# Fitting an antibody to a glutaredoxin-like protein

The surface we cover on this glutaredoxin-like protein is a patchwork of loops and helix edges, with aromatic side chains lying near acidic and basic ones. Our binder is an antibody Fv.

The target sequence: MSNHVTLYTTTWCPFCQRLTKALDRTNTPYTNIDVEQDLDAAAWVESVNDGNRVVPTVKYSDGTHATNPPASEVRRKLEELSS

The starting design: VH: EVQLVQSGAEVKKPGESLKISCKGSGYNDPVSSTGWVRQMPGEGLEWLGIIFLDVEFTKYSPSFQGQVTISVDKSINTAYLHWSSLKASDTAMYFCARHHLPGPAMYFYNFGLGPWGQGTLVTVSS VL: EIQMTQSPSTLSASVGDRVTITCRASQSFGYNVAWYQQKPGKAPKLLIYKASTLESGVPSRFSASGSGTEFTLTISGLQPDDFATYYCQQSYGGQYAFGQGTKVEIK

Structure prediction before any mutation:
Amino acid sequence: MSNHVTLYTTTWCPFCQRLTKALDRTNTPYTNIDVEQDLDAAAWVESVNDGNRVVPTVKYSDGTHATNPPASEVRRKLEELSS
Amino acid sequence: EVQLVQSGAEVKKPGESLKISCKGSGYNDPVSSTGWVRQMPGEGLEWLGIIFLDVEFTKYSPSFQGQVTISVDKSINTAYLHWSSLKASDTAMYFCARHHLPGPAMYFYNFGLGPWGQGTLVTVSS
Amino acid sequence: EIQMTQSPSTLSASVGDRVTITCRASQSFGYNVAWYQQKPGKAPKLLIYKASTLESGVPSRFSASGSGTEFTLTISGLQPDDFATYYCQQSYGGQYAFGQGTKVEIK
């Protein structure tokens, strides 16, 4: 089963926790990457945020990304990718 | 143009509590995150902790956990530092500062601290 | 726990000099390094963030570089307004670590 949603987060970030909690509540599947433990992941996040390490940042299986999206946007995008 | 204005200097005795404030002003920008830093006389900067006002999430320095409480009143754009029981060694200048935010209000690993409040001198002596 | 070790502690220099201040981190956490200037009785002033990005309004004689665990601040052509104490700062895990400061004094 392919995972369409990858979250780039940190463990202490309150906006990351808000997003993951909302996705967990609706059983929305995702892969989570902690950018404090993976400097290559951090570099990618910076590359798509004008050189800033902004979390949460979401990468989708179609190569698109979103910075700090609401959970509803993530769910809509996943629905599109799953059809 | 965004300013952080702190409450005035305080003189305290050991064992007393402290509550100092940091109010955002200017374009009526809310203080979306507020960090606190102290500086004892002749010493360097010490991190105390931060609050994210939008979610009222607080993170403290381990060195000061249990001694300090950071809180916010969003209705007046004011953050507070509360010290439960002061010691003479807590004599210091206390600064508030905001995360430097080069873009939308999304909070992360710190692009530096600024703007800063003017500081609040707290003197603890018997 | 992040530790930032700053050197030298004190630096004597003349107007026009090139001065360099070094900050070493106990671990590498990318480019989350900022530099501050502080004058007596005043709040710190942000000079540089993200290791090398100059804050708006800061004179171009200030520059910074570094990666991994070693970071430097350079003042090229020191001016009278630059006699102050300088701090580096790094963050990790929601914690901030300041160097102990470097006082730049007139020779």
């Amino acid at each position: 089963m392919s995972n369409h949603v990858t979250l780039y987060t940190t463990t202490w970030c309150p906006f990351c926790q808000r997003l993951t909690k909302a996705l967990d509540r609706t059983n929305t599947p995702y892969t989570n990457i902690d950018v404090e433990q993976d400097l290559d992941a951090a570099a990618w996040v910076e590359s798509v945020n004008d050189g800033n390490r902004v979390v949460p940042t979401v990468k989708y299986s179609d190569g698109t990304h979103a910075t700090n999206p609401p959970a509803s946007e993530v769910r809509r995008k996943l629905e599109e990718l799953s059809s | 143009e965004v300013q952080l204005v702190q409450s005035g200097a305080e003189v305290k005795k050991p064992g007393e509590s402290l509550k100092i404030s940091c109010k955002g002003s200017g374009y009526n920008d809310p203080v979306s995150s507020t960090g606190w830093v102290r500086q004892m006389p002749g010493e360097g900067l010490e991190w105390l902790g931060i609050i994210f006002l939008d979610v009222e999430f607080t993170k403290y320095s381990p060195s000061f956990q249990g001694q300090v409480t950071i809180s916010v009143d969003k209705s007046i754009n004011t953050a507070y530092l509360h010290w439960s029981s002061l010691k003479a060694s807590d004599t210091a200048m206390y600064f508030c500062a905001r995360h430097h935010l080069p873009g939308p209000a999304m909070y992360f690993y710190n692009f530096g601290l600024g703007p800063w409040g003017q500081g609040t001198l707290v003197t603890v002596s018997s | 726990e992040i530790q930032m070790t700053q050197s030298p502690s004190t630096l004597s220099a003349s107007v026009g000099d090139r001065v360099t201040i070094t900050c070493r981190a106990s671990q590498s956490f990318g480019y989350n390094v900022a530099w501050y200037q502080q004058k007596p009785g005043k709040a710190p002033k942000l000079l540089i963030y993200k290791a090398s990005t100059l804050e708006s309004g800061v004179p171009s004689r200030f520059s910074a570089s570094g990666s991994g665990t070693e970071f430097t601040l350079t003042i090229s052509g020191l001016q009278p307004d630059d006699f102050a104490t300088y701090y580096c700062q790094q963050s990790y895990g929601g914690q901030y670590a300041f160097g102990q400061g470097t006082k730049v004094e007139i020779k």

Residues marked H: or L: belong to the binder's heavy or light chain, and unmarked residues to the target. Numbering runs sequentially along each chain, without an antibody numbering scheme. All structures and outcomes here come from computation, not measurement.

Initially, H:F52, H:F57 and H:F108 gather around W12, while L:Y92 and L:G93 meet E36. Each variant is compared with the best design so far, the parent sequence.

## 1. H:54, H:102 and L:93

We begin with D to T at position H:54, P to S at H:102 and G to S at L:93. The variant ranks worse. It has no reliable placement on the target. The L:G93 backbone hydrogen-bonds to E36 in the parent, and a side chain might disturb that geometry, though any of the replacements could be responsible.

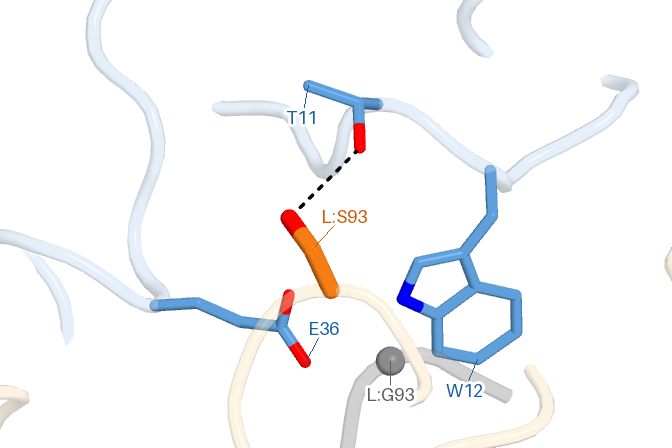
G to S at L:93 near T11, W12 and E36, with the old side chain gray, the new one orange and target residues blue. Here and below, any dashes link polar atoms that lie close in one sampled model; only those that persist from model to model count as bonds in the text.

## 2. H:28, H:108 and H:109

Next come N to I at position H:28, F to G at H:108 and Y to F at H:109. Together they are predicted to be neutral. Glycine gives up the ring's packing against T10, W12, C13 and V55. However, H:F109 now reaches T10, E36, R53 and V55, so one ring may compensate for the other. H:28 stays off the target.

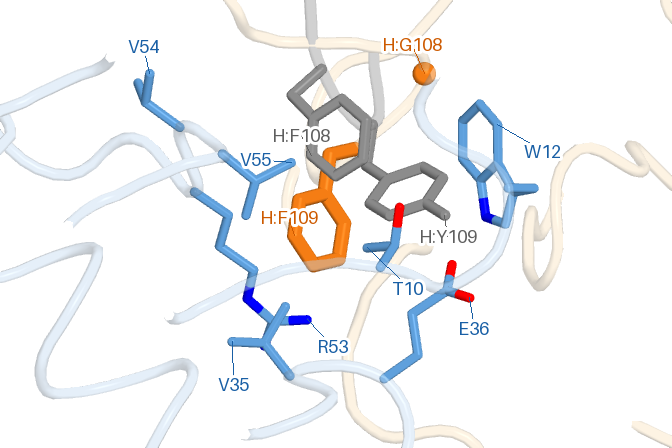
F to G at H:108 and Y to F at H:109, with T10, W12, E36, R53 and V55.

## 3. H:108, L:29 and L:32

This variant pairs F to G at position H:108 with F to I at L:29 and N to D at L:32. Predicted affinity decreases sharply. No convincing complex emerges. The H:108 ring is again removed, this time without the change at H:109, and both light-chain replacements alter residues that skim R53.

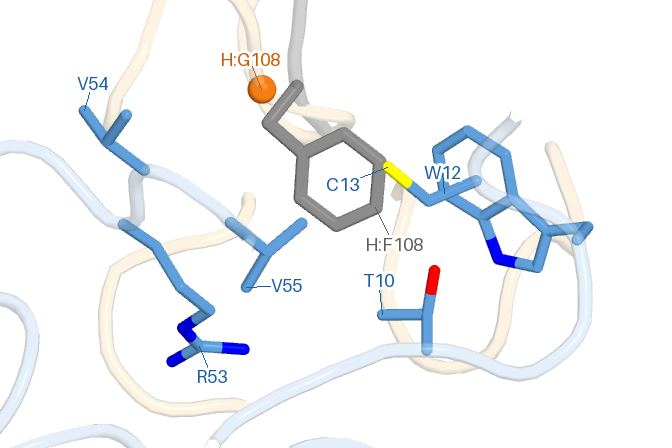
F to G at H:108, with T10, W12, C13 and V55.

## 4. H:107 and L:32

Y to R at position H:107 and N to G at L:32 are predicted to be tolerated, with little net change. Where tyrosine only grazes F15 and V55, the long arginine lies against V54 and N68. The L:G30 backbone gains a hydrogen bond to R53, but H:F108 leaves V55. The gains and losses plausibly cancel, and we keep the parent sequence.

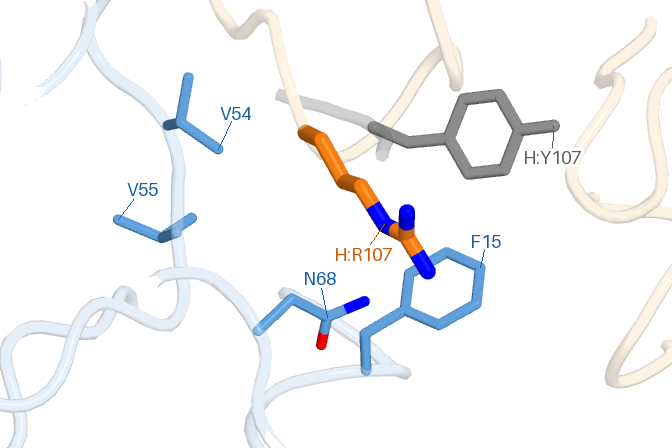
Y to R at H:107, with F15, V54, V55 and N68.

## 5. H:105, H:114 and L:32

Now take A to G at position H:105, G to L at H:114 and N to D at L:32. The combination is predicted to be advantageous and becomes the parent sequence. L:D32 turns a faint contact with R53 into a salt bridge, which may outweigh its proximity to the acidic E46. H:G105 edges toward F15 and N68, L:K50 gains a hydrogen bond to the G51 backbone, and H:114 stays clear. Variant 3 also carried this aspartate, so context matters.

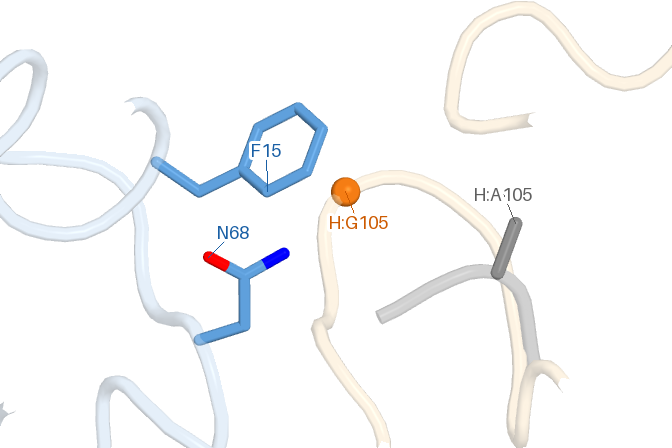
A to G at H:105 near F15 and N68, with the old binder laid onto the new pose.

## 6. H:57, H:107 and L:94

With F to K at position H:57, Y to I at H:107 and G to V at L:94, the design ranks worse. The binder shifts. Lysine exchanges ring packing on P14 for a hydrogen bond to the T11 backbone, H:I107 meets F15, and L:V94 meets W12. H:F52 also loses P14, and H:Y109 its packing on E36. The new contacts apparently cannot repay these losses.

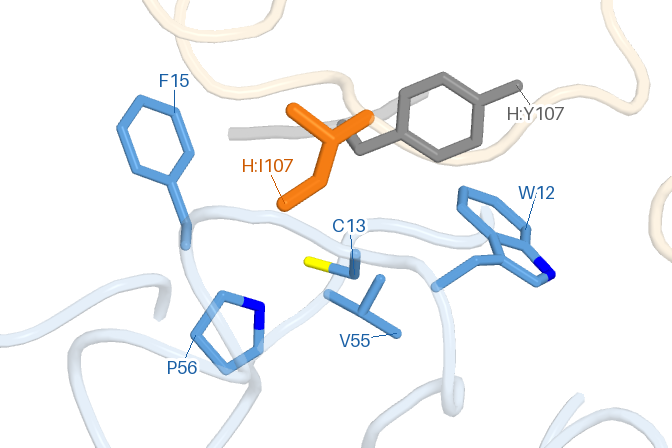
Y to I at H:107, with W12, C13, F15 and V55.

## 7. H:107, H:108 and L:29

Y to P at position H:107, F to G at H:108 and F to I at L:29 are predicted to be strongly deleterious. The binder's position becomes uncertain. All three original rings touch the target only lightly in this parent, so lost packing explains little. Perhaps they help hold the loops in shape.

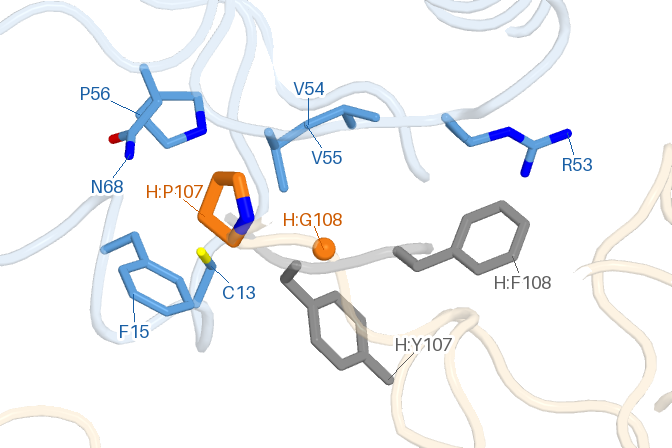
Y to P at H:107 and F to G at H:108, with F15, R53, V54 and V55.

## 8. H:107, H:110 and L:93

Here Y to P at position H:107 accompanies N to H at H:110 and G to R at L:93. The variant ranks far worse, without a dependable pose. In the parent, H:N110 rests on R53 and hydrogen-bonds to its backbone, while L:G93 bonds to E36. Bulkier residues could upset either, so we cannot single out the proline.

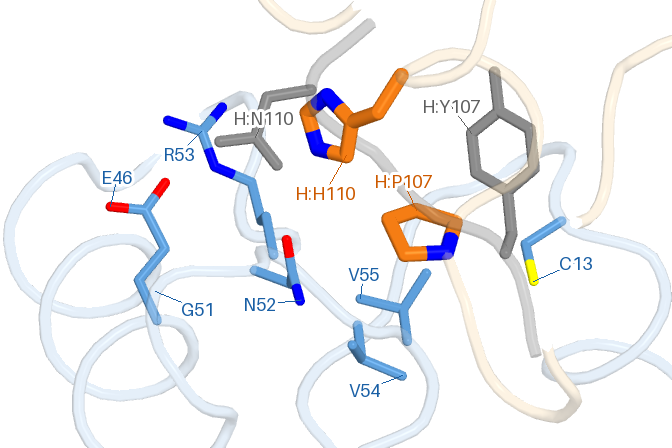
Y to P at H:107 and N to H at H:110, with N52, R53, V54 and V55.

## 9. L:29, L:32 and L:92

Consider F to G at position L:29, D to R at L:32 and Y to S at L:92. Predicted affinity decreases steeply. The model finds no settled arrangement. Arginine would put a positive charge where aspartate pairs with R53, and serine is probably too short to reproduce tyrosine's packing on E36 and hydrogen bond to Q37.

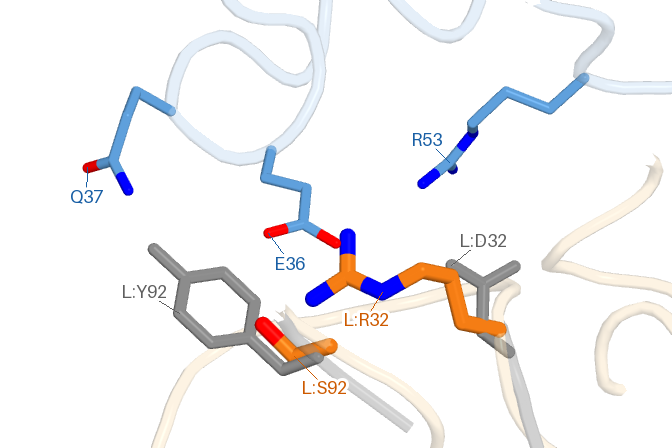
D to R at L:32 and Y to S at L:92, with E36, Q37 and R53.

## 10. H:107 and L:94

Y to D at position H:107, together with G to V at L:94, is predicted to be highly damaging. No trustworthy pose remains to inspect. Aspartate could be costly to bury near the nonpolar F15, V54 and V55, and valine adds bulk beside W12.

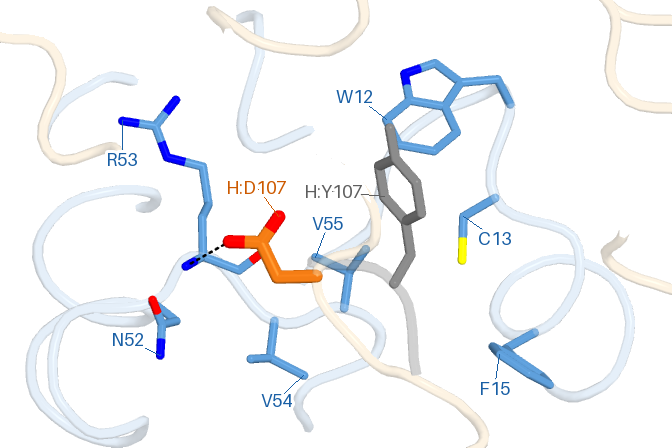
Y to D at H:107, with W12, F15, V54 and V55.

## 11. H:109, L:31 and L:92

We try Y to R at position H:109, Y to S at L:31 and Y to R at L:92. This ranks worse. H:R109 forms a salt bridge with E46 but sits near the positive R53 and gives up tyrosine's contacts with T10 and E36. L:R92 loses the hydrogen bond to Q37, L:S31 makes no lasting contact, and L:K50 releases G51 and N52. The new charge pair seems insufficient compensation.

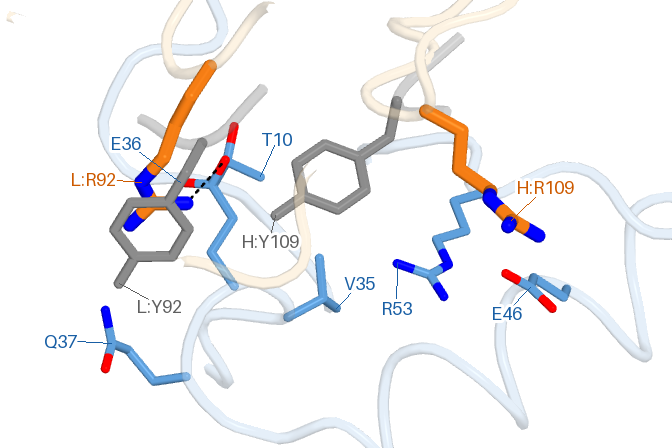
Y to R at H:109 and L:92, with T10, E36, Q37, E46 and R53.

## 12. H:55, H:108 and H:111

The replacements are V to F at position H:55 and F to V at both H:108 and H:111. Predicted affinity increases, giving a new parent sequence. H:F55 keeps P14 and R18 and adds F15, as a broader nonpolar side chain can. H:V108 settles against N52, while H:111 remains out of contact. H:Y107 gains C13, H:Y109 gains V55 and H:K59 gains W12, suggesting a closer fit overall.

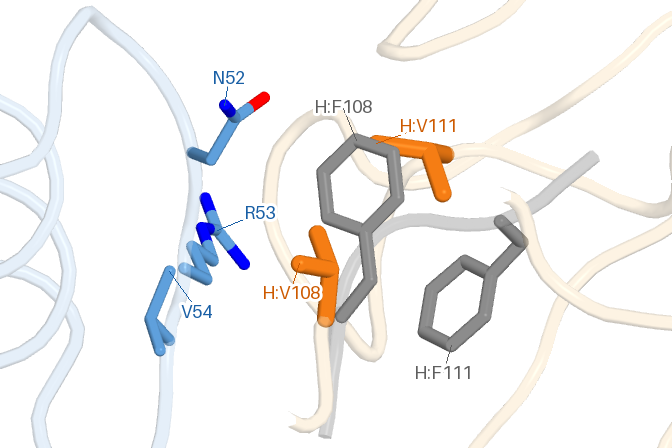
F to V at H:108 and H:111, with N52, R53 and V54.

## 13. H:52, L:31 and L:94

F to L at position H:52, Y to H at L:31 and G to I at L:94 make a variant that ranks much worse. The H:52 ring spans W12, P14 and F15, whereas leucine merely brushes W12. Histidine loses tyrosine's hydrogen bond and packing with E46. L:I94 does reach W12, but H:K59 leaves it. Shortening two well-placed aromatics probably contributes.

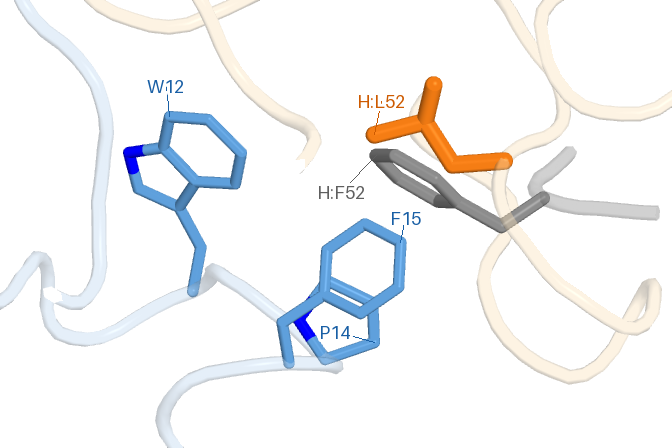
F to L at H:52, with W12, P14 and F15.

## 14. H:105, L:29 and L:94

G to F at position H:105, F to I at L:29 and G to L at L:94 are predicted to be markedly deleterious. The backbone hydrogen bond from H:105 to N68 disappears, and the new ring finds no partner. L:I29 still skims L39. L:L94 packs against W12, but H:F55 loses R18 and H:Y109 loses V55. Added bulk may be displacing useful contacts.

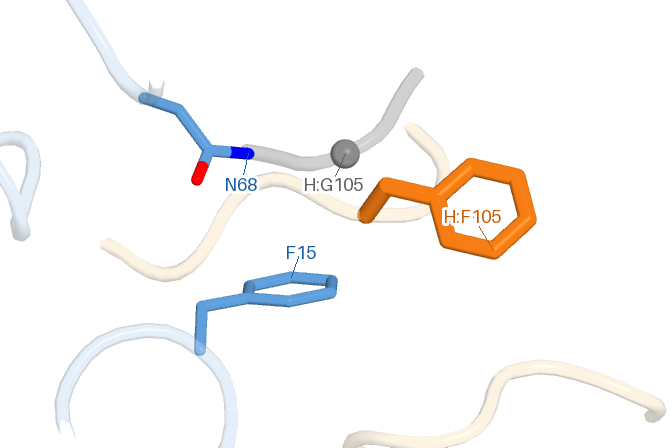
G to F at H:105, with F15 and N68.

## 15. H:108 and H:110

For V to G at position H:108 and N to G at H:110, predicted affinity decreases. Their packing on N52 and R53, respectively, is lost. The light chain suffers too, as L:Y31 parts from E46 and L:K50 loses its hydrogen bond to N52. Two glycines may leave the heavy-chain loop too loose to support its neighbors.

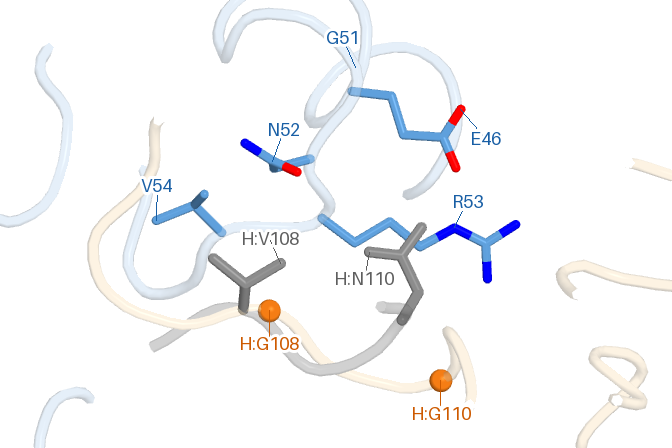
V to G at H:108 and N to G at H:110, with E46, N52 and R53.

## 16. H:110, L:29 and L:50

Combining N to W at position H:110, F to L at L:29 and K to Y at L:50 is predicted to be severely damaging. The complex cannot be placed with confidence. Tryptophan may crowd R53, and tyrosine removes the flexible amine that hydrogen-bonds to N52 and the G51 backbone.

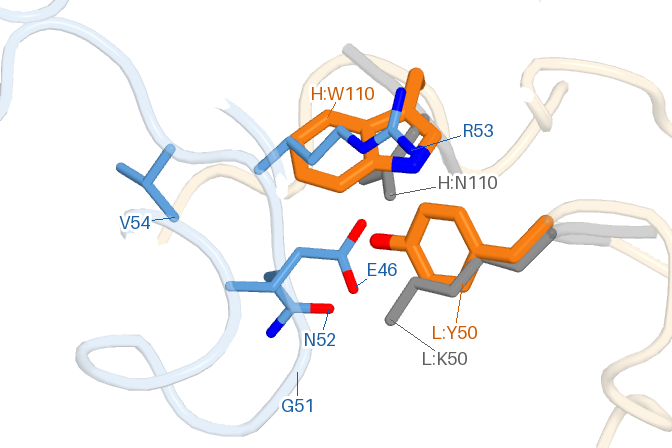
N to W at H:110 and K to Y at L:50 near G51, N52 and R53, with the variant laid onto the earlier design's pose.

## 17. H:107, H:109 and L:30

Now we make Y to P at position H:107, Y to F at H:109 and G to L at L:30. The set is predicted to be beneficial and is carried forward. Proline keeps the backbone hydrogen bond to V55 and packs on F15 and N68. H:F109 takes over W12, C13, F15 and V55, a nonpolar patch suited to a ring without a hydroxyl. H:V108 moves onto R53 and V54, although L:Y31 loses E46 and L:L30 has no stable contact. Unlike in variants 7 and 8, proline here has valine and phenylalanine following it, which may matter.

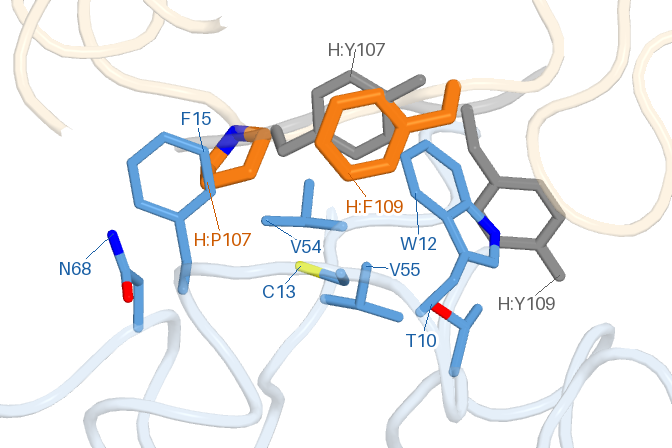
Y to P at H:107 and Y to F at H:109, with W12, C13, F15, V55 and N68.

## 18. H:54 and L:33

With D to E at position H:54 and V to L at L:33, the variant ranks better and is kept. The longer glutamate just reaches R18, and L:33 stays off the target. Nearby, L:L30 now packs on Q37 and D38, and L:Y31 on A42. The benefit may be indirect, since the replaced residues' own contacts explain little.

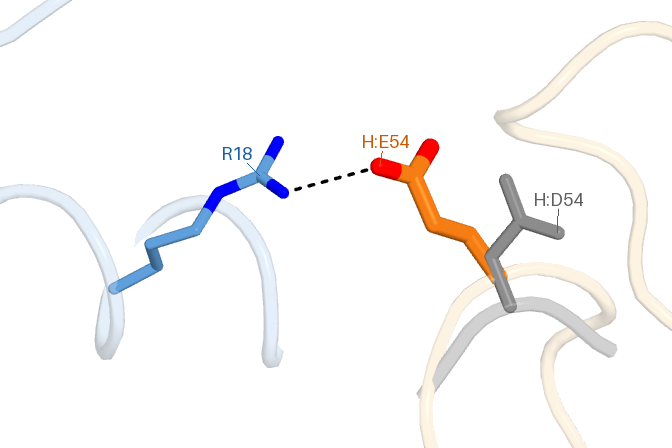
D to E at H:54, with R18.

## What this target wants

The best design carries the replacements from variants 5, 12, 17 and 18. It ranks far better than the start, with a confidently predicted interface.

Its sequence: VH: EVQLVQSGAEVKKPGESLKISCKGSGYNDPVSSTGWVRQMPGEGLEWLGIIFLEFEFTKYSPSFQGQVTISVDKSINTAYLHWSSLKASDTAMYFCARHHLPGPGMPVFNVGLLPWGQGTLVTVSS VL: EIQMTQSPSTLSASVGDRVTITCRASQSFLYDLAWYQQKPGKAPKLLIYKASTLESGVPSRFSASGSGTEFTLTISGLQPDDFATYYCQQSYGGQYAFGQGTKVEIK

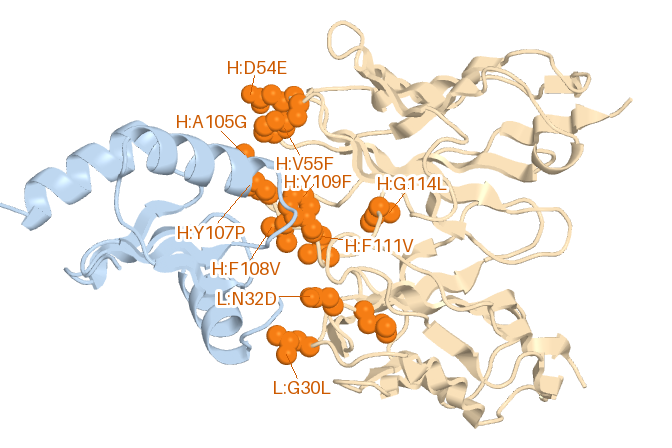
The final complex, with the target pale blue, the binder pale orange and side chains that differ from the start as orange spheres.

The predictions favor aromatic cover for the nonpolar patch of W12, C13, P14, F15 and V55, shared among phenylalanines at H:52, H:55, H:57 and H:109. Beside it they favor a compact loop: glycine at H:105 and proline at H:107 bond through their backbones to N68 and V55, while valine at H:108 and asparagine at H:110 rest on R53.

The light chain handles the more polar side. It is favored with an acid at L:32 facing R53, lysine at L:50 and tyrosine at L:31 engaging E46, leucine at L:30 along E36 to L39, and tyrosine at L:92 and glycine at L:93 holding Q37 and E36.

The predictions discourage adding side chains at L:93 or L:94, replacing L:F29 or H:N110, shrinking H:F52, and putting a positive charge next to R53. Because the replacements always came in groups, these are preferences for combinations, and each depends on its neighbors.